# Shaping a minibinder against NusB

The target is the antitermination protein NusB from an unclassified Chloroflexota bacterium, and the sequence used here may be just one domain of it.

Target sequence: MGKTLRNPGRVKFQATIIDAGSGGAYVEFPFNTEELFSTTGRVPVRVSFEGVPYRGSMVRMGSERHILIVLKEIRAKIQKTFGDEIEIVVELDEQPREIVLADDIQEELEKNAIAQAAFLKLAYSHQREYVLWIEAAKKDETRRRRIEKMITKLLNADT

The binder is a minibinder of 63 residues with three helices.

Starting sequence: SDDELLARGGEYAPPEELDKIDKEFEEEVKKRGNLSFKEKFKLFIKIQLKSYREFFRRIFKRQ

Backbone model:
């Protein structure tokens, strides 16, 4: 990146949920993003919509202000809709080039030094893909099976 | 659902996927011209959903 985004800390504000049509909704970010974040482009953020977390981005779609999409699931959780004013907290998402492994993934890698070495040699994006796939499992049995498949694939990676 | 895919994509998509969405959106807006904000929003969501589907499909196919 040519220039690092500035981190202004937590930015708290109230905004009204706007009907975007076709079931979509957004709020406007009322501050100057170039002043706060040193960019006029996409701002990756972690957001709290009345305590409900959201990870995404603030974007500009030819409008003067950046917007935040307010997902239907979030509107349902906070019991708010179009025209309602909501409290929002925004933070720059500086996360992460490093992957934090859940204990079970870490333990299984530690049991097999060859697999662990292979995992550590993977580019970040590849490490993240394995972690996302394992974490997406809804049942413990599926999660364990995906960890085993990762270990097997890592062991075969140099053959 | 589309809403779940937007949430998961927003949570997990890496910067290079987000850059692709932005480039595709800018190109399509330029190509179509004279889109209202609501039309731009709808287009952006469509592009995001497409990109997130492709991203998660690659993760599944890889494994």
């Amino acid at each position: 990146m040519g220039k690092t985004l500035r981190n202004p800390g937590r930015v708290k504000f109230q905004a009204t949920i706007i009907d975007a049509g076709s079931g979509g909704a957004y709020v406007e970010f009322p501050f100057n993003t170039e002043e706060l974040f040193s960019t006029t482009g996409r701002v990756p953020v972690r957001v709290s919509f009345e305590g409900v977390p959201y990870r995404g981005s603030m974007v500009r779609m030819g409008s003067e202000r950046h917007i935040l999409i307010v997902l239907k699931e979030i509107r349902a959780k906070i019991q708010k809709t179009f025209g309602d004013e909501i409290e929002i907290v925004v933070e720059l998402d500086e996360q992460p080039r490093e992957i934090v492994l859940a204990d079970d993934i870490q333990e299984e890698l530690e049991k097999n030094a060859i697999a662990q070495a292979a995992f550590l040699k993977l580019a970040y994006s590849h490490q993240r893909e394995y972690v996302l796939w394992i974490e997406a499992a809804k049942k413990d049995e599926t999660r364990r099976r995906r960890i085993e498949k990762m270990i097997t694939k890592l062991l075969n990676a140099d053959t | 659902s589309d809403d779940e895919l937007l949430a998961r994509g927003g949570e997990y998509a890496p910067p290079e996927e987000l850059d692709k969405i932005d480039k595709e959106f800018e190109e399509e807006v330029k190509k179509r011209g004279n889109l209202s904000f609501k039309e731009k929003f709808k287009l952006f969501i469509k592009i995001q959903l497409k990109s997130y589907r492709e991203f998660f499909r690659r993760i599944f196919k890889r494994q």

The site spans strands, loops and helices of the target. The strands and neighboring loops present Ala20, Tyr26, Val59, Met61, Ile67, Ile69 and Leu71, along with the charged Arg42 and Arg55. The target's helices supply Lys72 and Glu73 in one region, and Arg128, Glu129, Leu132 and Trp133 in another.

Every structure and outcome here comes from prediction, and none has been measured. Each step applies a few mutations to the reference, meaning the best design so far. Mutations are always in the binder, and target residues are identified as such.

## Helix 1 and the target's strands

The first step, R8K+G10A+S51I, is superior to the starting design by the score. On helix 1, Gly10 only grazes target Arg55 and Gly56, whereas Ala10 rests against target Tyr54. Lys8 comes just within reach of target Ala136, where Arg8 has no lasting partner. Position 51, on helix 3, makes no stable contact in either form. Alanine adds a little nonpolar surface and favors a helix more than glycine does, but no single mutation can take the credit. All three are carried forward in the new reference.

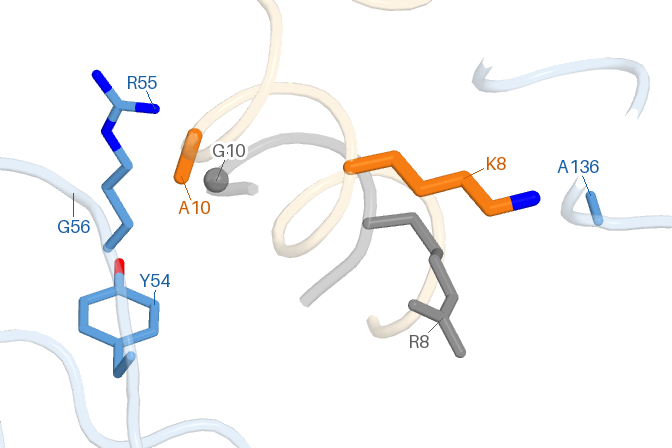
G10A and R8K are shown with target Tyr54, Arg55, Gly56 and Ala136, with old side chains in gray, new ones in orange and target residues in blue. Each close-up shows one of several predicted models, with close polar atoms joined by dashes; the text follows the consensus of the predictions, so the two can differ.

E11D+D22V+F41L is far inferior by the score, so the reference stays. In the reference, Asp22 on helix 2 forms a salt bridge with target Arg42, and Phe41 on helix 3 sits among target Ala20, Gly24, Tyr26, Met61, Ile67 and Ile69. Glu11 lightly touches target Arg55 and Arg128. The variant cannot be placed reliably on the target, so its contacts are unknown. Removing a charge pair while shrinking a well-surrounded side chain is a plausible cause.

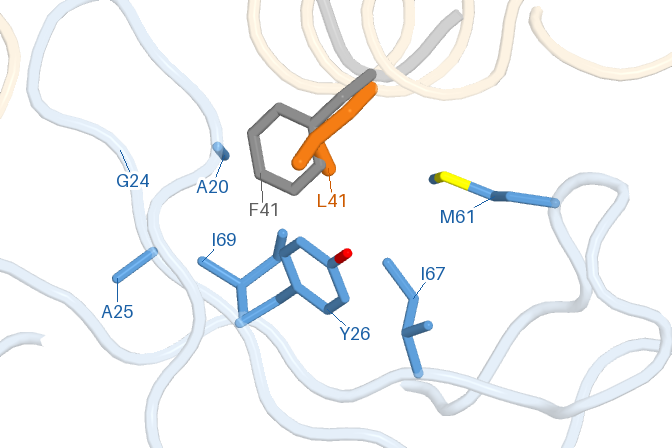
F41L is shown among target Ala20, Tyr26, Met61, Ile67 and Ile69.

With F25Y+F37S+F56M, the design is far inferior by the score. Tyr25 keeps the contact with target Met61, and Met56 keeps the one with target Leu132. The conspicuous change is on helix 3, where Phe37 covers target Tyr26, Met61, Ser63 and Ile67 but Ser37 holds none of them. A small polar side chain probably leaves this largely hydrophobic patch uncovered.

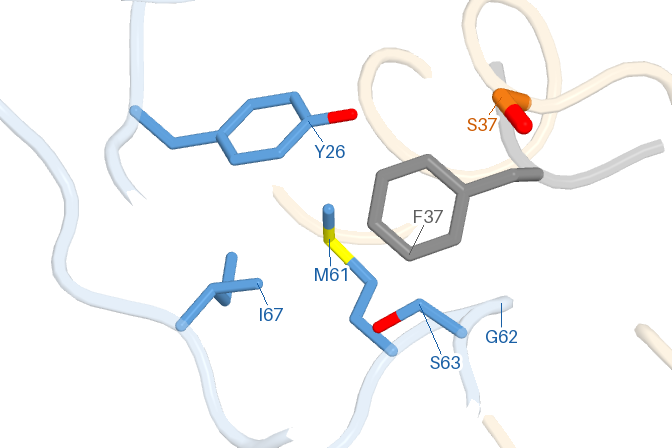
F37S appears beside target Tyr26, Met61, Ser63 and Ile67.

## The binder's ends and the target's helices

By the score, E11D+R62E is inferior. Asp11 actually gains interactions over Glu11, including a salt bridge with target Arg55 and backbone hydrogen bonds to target Arg55 and Arg128. In the binder's tail, however, Arg62 gives up its packing and hydrogen bond with target His126, and Glu62 brings a negative charge near target Glu129. That loss and repulsion may outweigh the gains on helix 1.

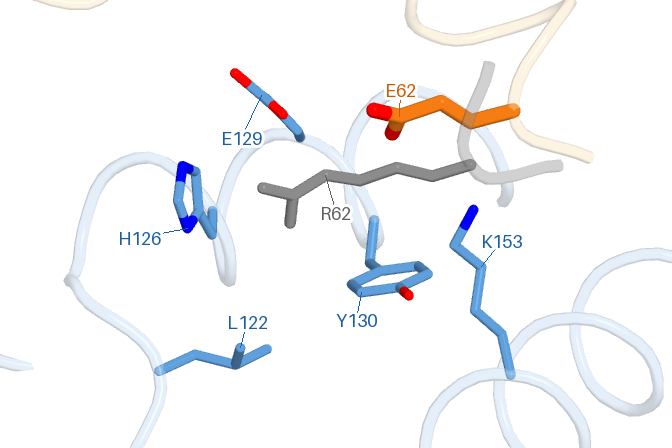
R62E is drawn with target His126, Glu129 and Lys153.

The next step, A7R+F55W, is superior by the score. Ala7 scarcely reaches target Leu71, while Arg7 lies against it and forms a salt bridge with target Glu73. Arginine suits such a spot because it has both a nonpolar stem and a positive tip. On helix 3, the larger ring of Trp55 meets target Leu132, where Phe55 has no persistent contact. Either gain could account for the result, and both mutations join the reference.

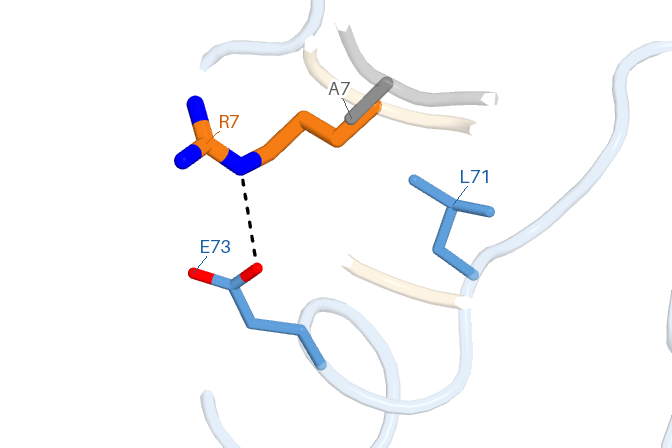
A7R is shown next to target Leu71 and Glu73.

## Helix 3 and the charges around it

F44A+F56A proves far inferior by the score. Phe44 lies across target Val59, Met61 and Ile69, whereas Ala44 merely brushes that methionine. Ala56 likewise loses the contact that Phe56 makes with target Leu132. Alanine is comfortable in a helix, so the likelier problem is lost hydrophobic packing, although the two positions cannot be weighed separately.

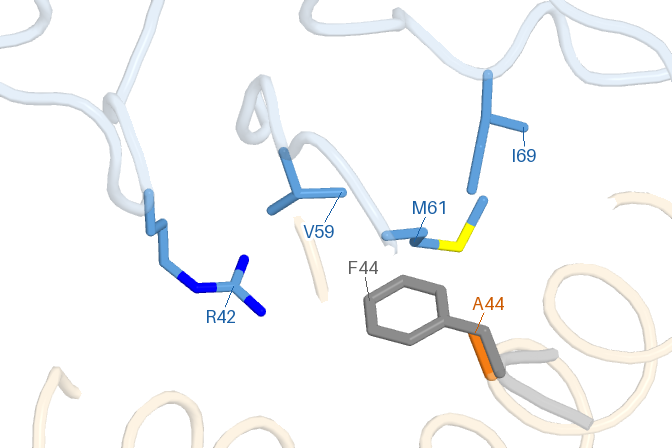
F44A is shown with target Val59, Met61 and Ile69.

The pair K38W+I45Y is far inferior by the score. Trp38 extends the lysine's contact with target Ala20 to target Ile18 and Asp19. Tyr45 presses on target Gly24, whereas Ile45 only skims target Ile69. Meanwhile, Phe37 loses target Ser63 and Phe41 loses target Gly24. The added bulk may unseat these neighboring rings, which would show how new contacts can come at the expense of existing ones.

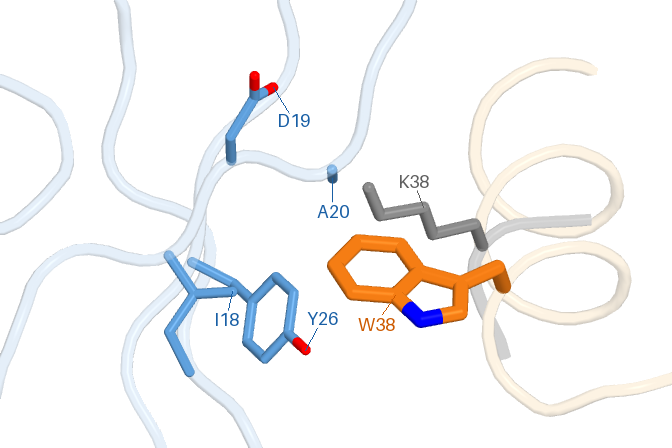
K38W appears alongside target Ile18, Asp19 and Ala20.

R7Q+D22G+F60Q gives a design that is far inferior by the score. Gln7 still rests on target Leu71 but lacks the charge to pair with target Glu73. Gly22 loses the salt bridge to target Arg42 and may loosen helix 2. Gln60 gives up the phenylalanine's packing against target Trp133 and Ala136. Binder Asp19 picks up target Arg42, apparently without making up for losses in three separate regions.

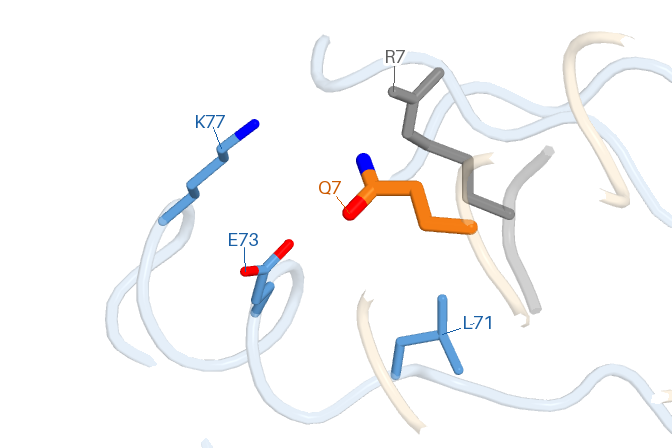
R7Q is drawn near target Leu71, Glu73 and Lys77.

F37M+K38R+I59V is about level with the reference by the score and is not carried forward. Met37 still covers target Tyr26, Met61 and Ile67, suggesting that a long hydrophobic chain can stand in for the ring. Arg38 adds a salt bridge and a hydrogen bond to the backbone of target Asp19, and Val59 preserves the contact with target Glu129. The mutations may each be neutral, or small gains and losses may cancel.

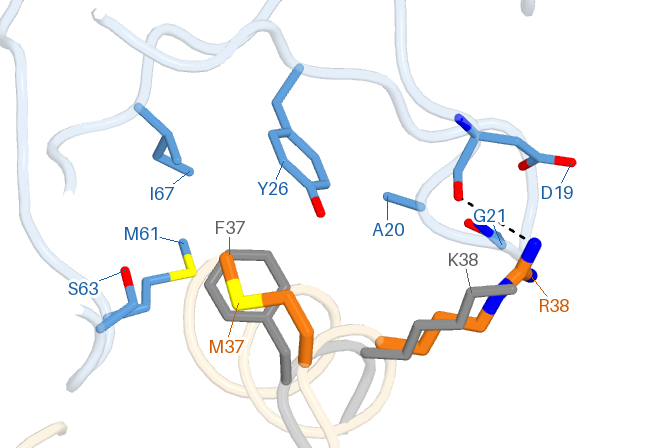
F37M and K38R are shown with target Asp19, Ala20, Tyr26, Met61 and Ile67.

## Along the face of helix 1

By the score, D3E+E11L is inferior to the reference. Glu3 retains the aspartate's packing on target Leu71 and Lys72 and its hydrogen bonds to the backbone of target Lys72 and Glu73. Leu11 contacts target Arg55 as Glu11 does, but cannot complement its charge. Elsewhere, Leu6 slips off target Leu71 and Phe41 off target Gly24, so a small shift in seating may be responsible.

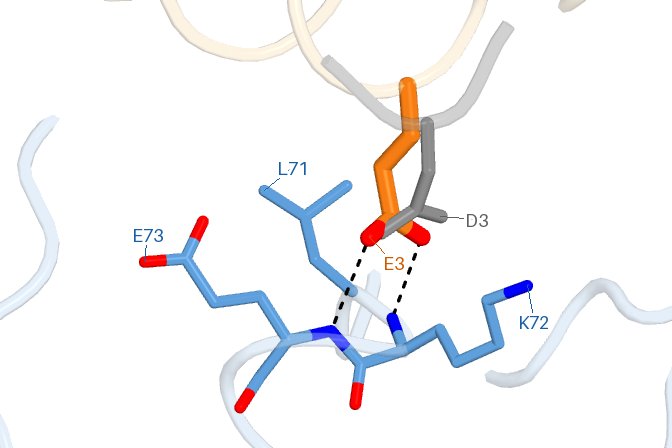
D3E is shown beside target Leu71, Lys72 and Glu73.

A10G+Y12F+R57K leaves the score essentially unchanged, and the reference stays. Gly10 loses only what is now a faint touch on target Tyr54. Phe12 lies against target Arg128 and Leu132 just as Tyr12 does, which suggests that the hydroxyl is dispensable. Neither arginine nor lysine at position 57 engages the target consistently.

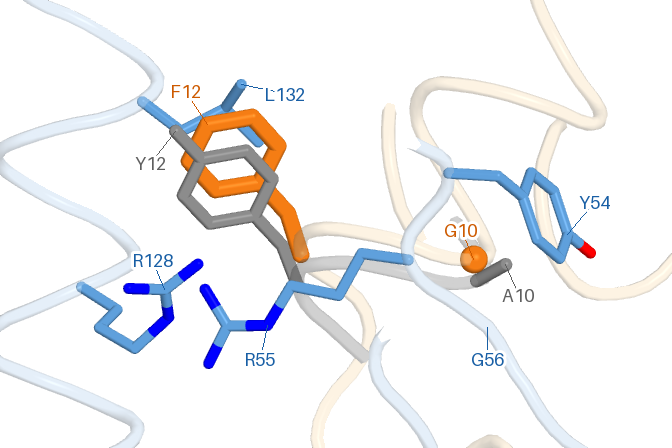
Y12F and A10G appear with target Tyr54, Arg55, Gly56, Arg128 and Leu132.

## The patch around target Met61

The combination L6I+F41Y+I59M is far inferior by the score. Ile6 keeps the contact with target Leu71, while Met59 loses the one with target Glu129. Tyr41 retains all of the phenylalanine's neighbors and adds a hydrogen bond to the backbone of target Ala25. Burying a hydroxyl may cost more than that bond returns, but the contacts do not clearly explain so large a drop.

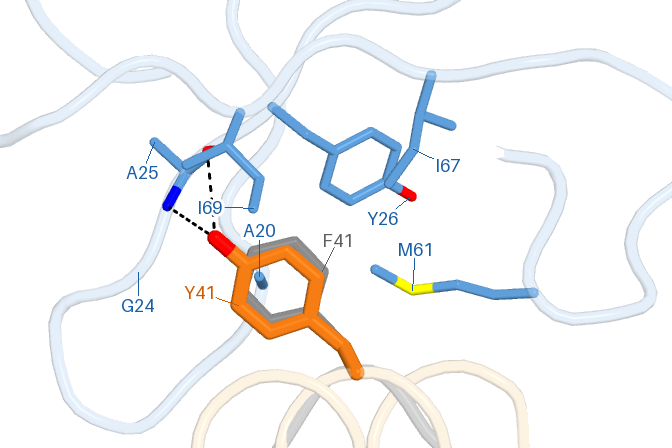
F41Y is drawn among target Ala20, Gly24, Ala25, Tyr26, Met61, Ile67 and Ile69.

P14V+L18M+F44K comes out far inferior by the score. Lys44 still meets target Met61, but it loses target Val59 and Ile69 and places a positive charge near target Arg42. Met18 preserves the leucine's contact with that arginine. In the loop after helix 1, Val14 settles on target Tyr124 where Pro14 grazes target Ser125, and Glu11 and Tyr12 find new partners. Poorer packing, repulsion and a displaced helix 1 could all contribute.

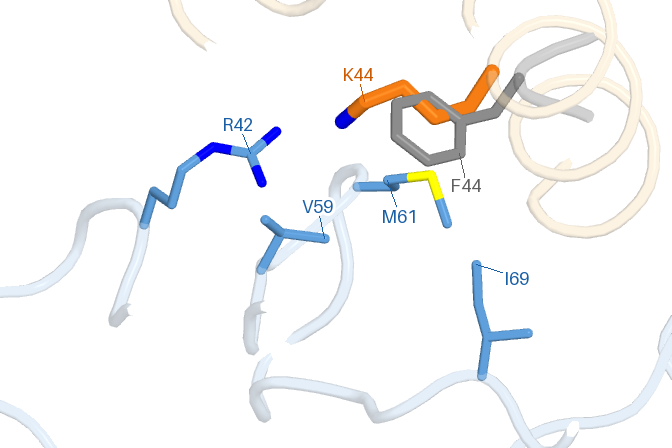
F44K is shown with target Arg42, Val59, Met61 and Ile69.

With L18M+F37A+F41Y, the result is inferior by the score. Met18 again stays on target Arg42. Ala37, like the serine before it, loses the patch that Phe37 covers. Tyr41 again bonds to the backbone of target Ala25, this time losing target Ile67. Reduced hydrophobic coverage is a reasonable explanation, though the contacts do not reveal why the drop is milder than in the earlier steps containing F37S or F41Y.

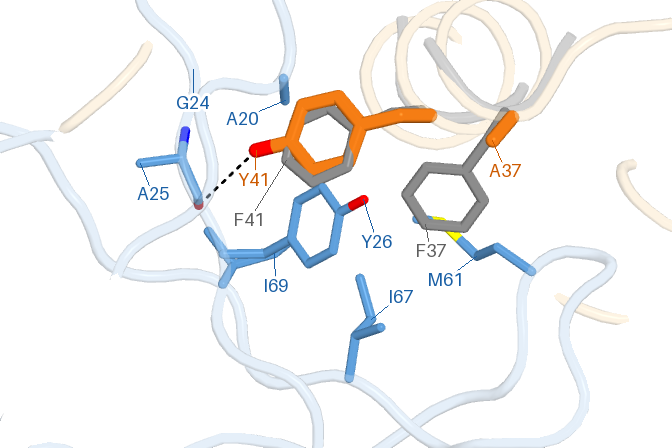
F41Y and F37A appear among target Ala25, Tyr26, Met61, Ile67 and Ile69.

## Helix 1 and its partners across the site

A10G+Y12F is on a par with the reference by the score and is not adopted. As before, Phe12 keeps target Arg128 and Leu132, Gly10 stays in light contact with target Arg55 and Gly56, and Ile45 settles onto target Ile69. Getting the same outcome without R57K suggests that this mutation has little effect. It also casts doubt on Ala10 as the sole source of the first step's gain.

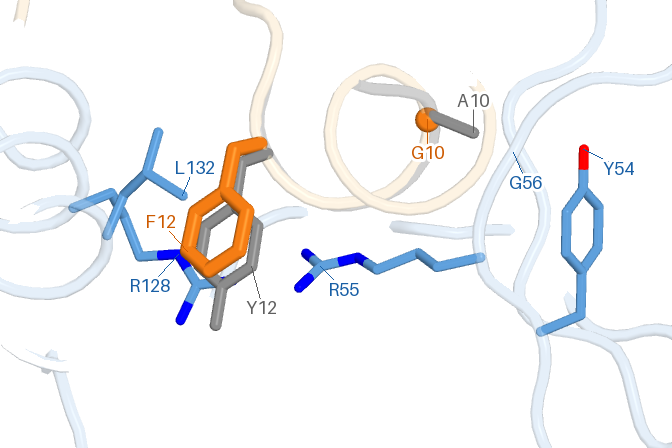
Y12F and A10G are drawn beside target Tyr54, Arg55, Gly56, Arg128 and Leu132.

By the score, A10W+D22W is far inferior. Trp10 spreads over target Tyr54, Gly56 and Ser57, in a region that alanine hardly touches. Trp22 reaches target Val59 but forfeits the salt bridge with target Arg42, which passes to binder Asp19. Glu11 also loses target Arg55, and Phe37 loses target Ser63. The large rings probably disturb the fit more than their extra surface helps it.

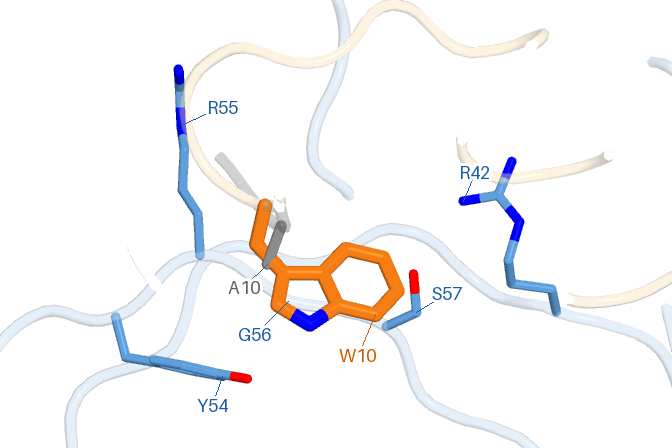
A10W is shown against target Tyr54, Arg55, Gly56 and Ser57.

Y12D+L18Y+R62Y is far inferior to the reference by the score. Asp12 forms a salt bridge with target Arg128 but gives up the ring's packing on that arginine and on target Leu132. Tyr18 keeps the contact with target Arg42, and position 62 has no stable partner before or after. Glu11 also leaves target Arg55. Since phenylalanine is tolerated at position 12, losing the ring is a likely contributor.

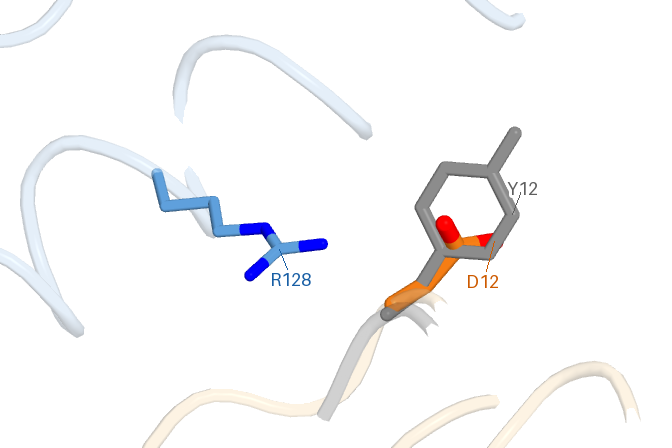
Y12D is shown with target Arg128, with the old binder laid onto the new pose.

The step K8I+W55H is inferior by the score. In the reference, both Lys8 and Trp55 lean on target Leu132. The shorter, branched Ile8 loses that contact, and the smaller, more polar His55 only brushes target Glu129 and Leu132. Both mutations uncover the same leucine, so reach and nonpolar surface appear to matter here.

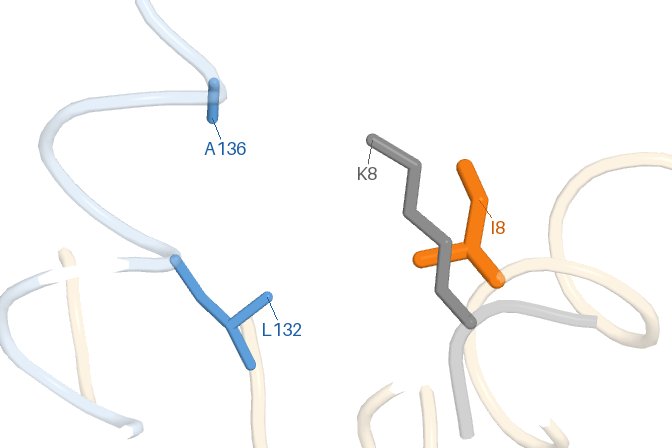
K8I appears near target Leu132 and Ala136.

D3Y+K40E yields a design that is inferior by the score. Tyr3 lies against target Leu71 and Glu73 but loses the aspartate's hydrogen bonds to the backbone of target Lys72 and Glu73. The salt bridge from Arg7 to target Glu73 disappears as well. Glu40 gains a hydrogen bond to the backbone of target Gly62, which Lys40 only skims, but this seems too little to offset the losses on helix 1.

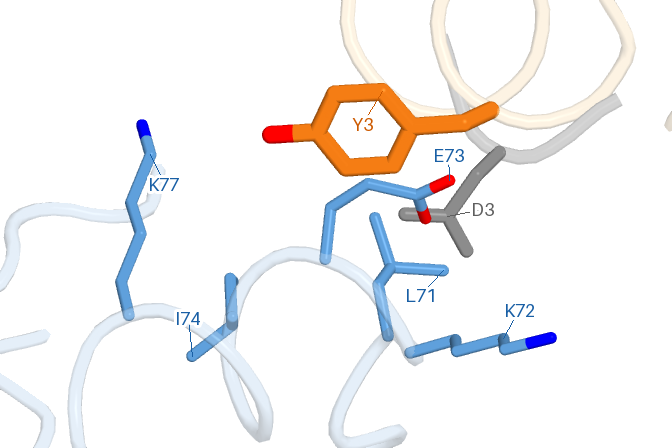
D3Y is drawn with target Leu71, Lys72 and Glu73.

## The whole interface

The best design combines R8K+G10A+S51I with A7R+F55W. It is far superior to the starting design by the score, and its interface is predicted with confidence.

Final sequence: SDDELLRKGAEYAPPEELDKIDKEFEEEVKKRGNLSFKEKFKLFIKIQLKIYREWFRRIFKRQ

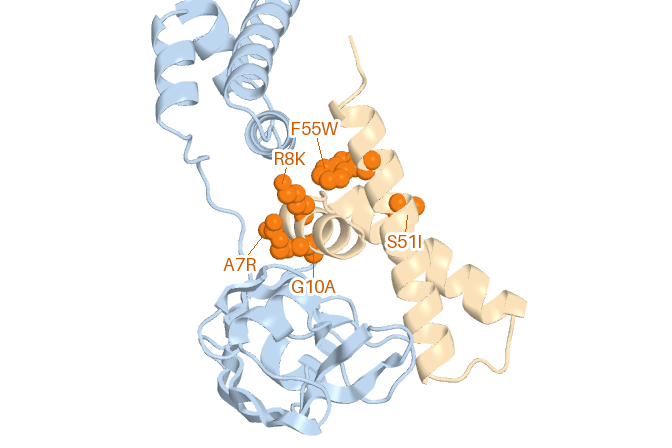
The final complex shows the target in pale blue and the binder in pale orange, with side chains that differ from the start as orange spheres.

Because the mutations come in groups, preferences at single positions remain inferences. Over the target's strands and its Met61, the predictions favor large hydrophobic side chains: phenylalanine at binder positions 41 and 44, and phenylalanine or methionine at 37. Around target Leu132 and Trp133, they favor tyrosine or phenylalanine at binder position 12, together with the long Lys8 and the rings of Trp55, Phe56 and Phe60.

The favored designs also keep particular polar contacts. Binder Asp3 bonds to the backbone of target Lys72 and Glu73, binder Arg7 pairs with target Glu73, and binder Asp22 pairs with target Arg42. Position 10 does well with a small residue, either alanine or glycine.

The predictions disfavor replacing the interface rings with small or charged side chains, adding a hydroxyl at binder position 41, and crowding positions 10, 22, 38 or 45 with large aromatics. They also argue against a positive charge beside target Arg42 or a negative one beside target Glu129. An extra hydrogen bond or salt bridge is most likely to improve predicted binding when the existing hydrophobic packing stays intact.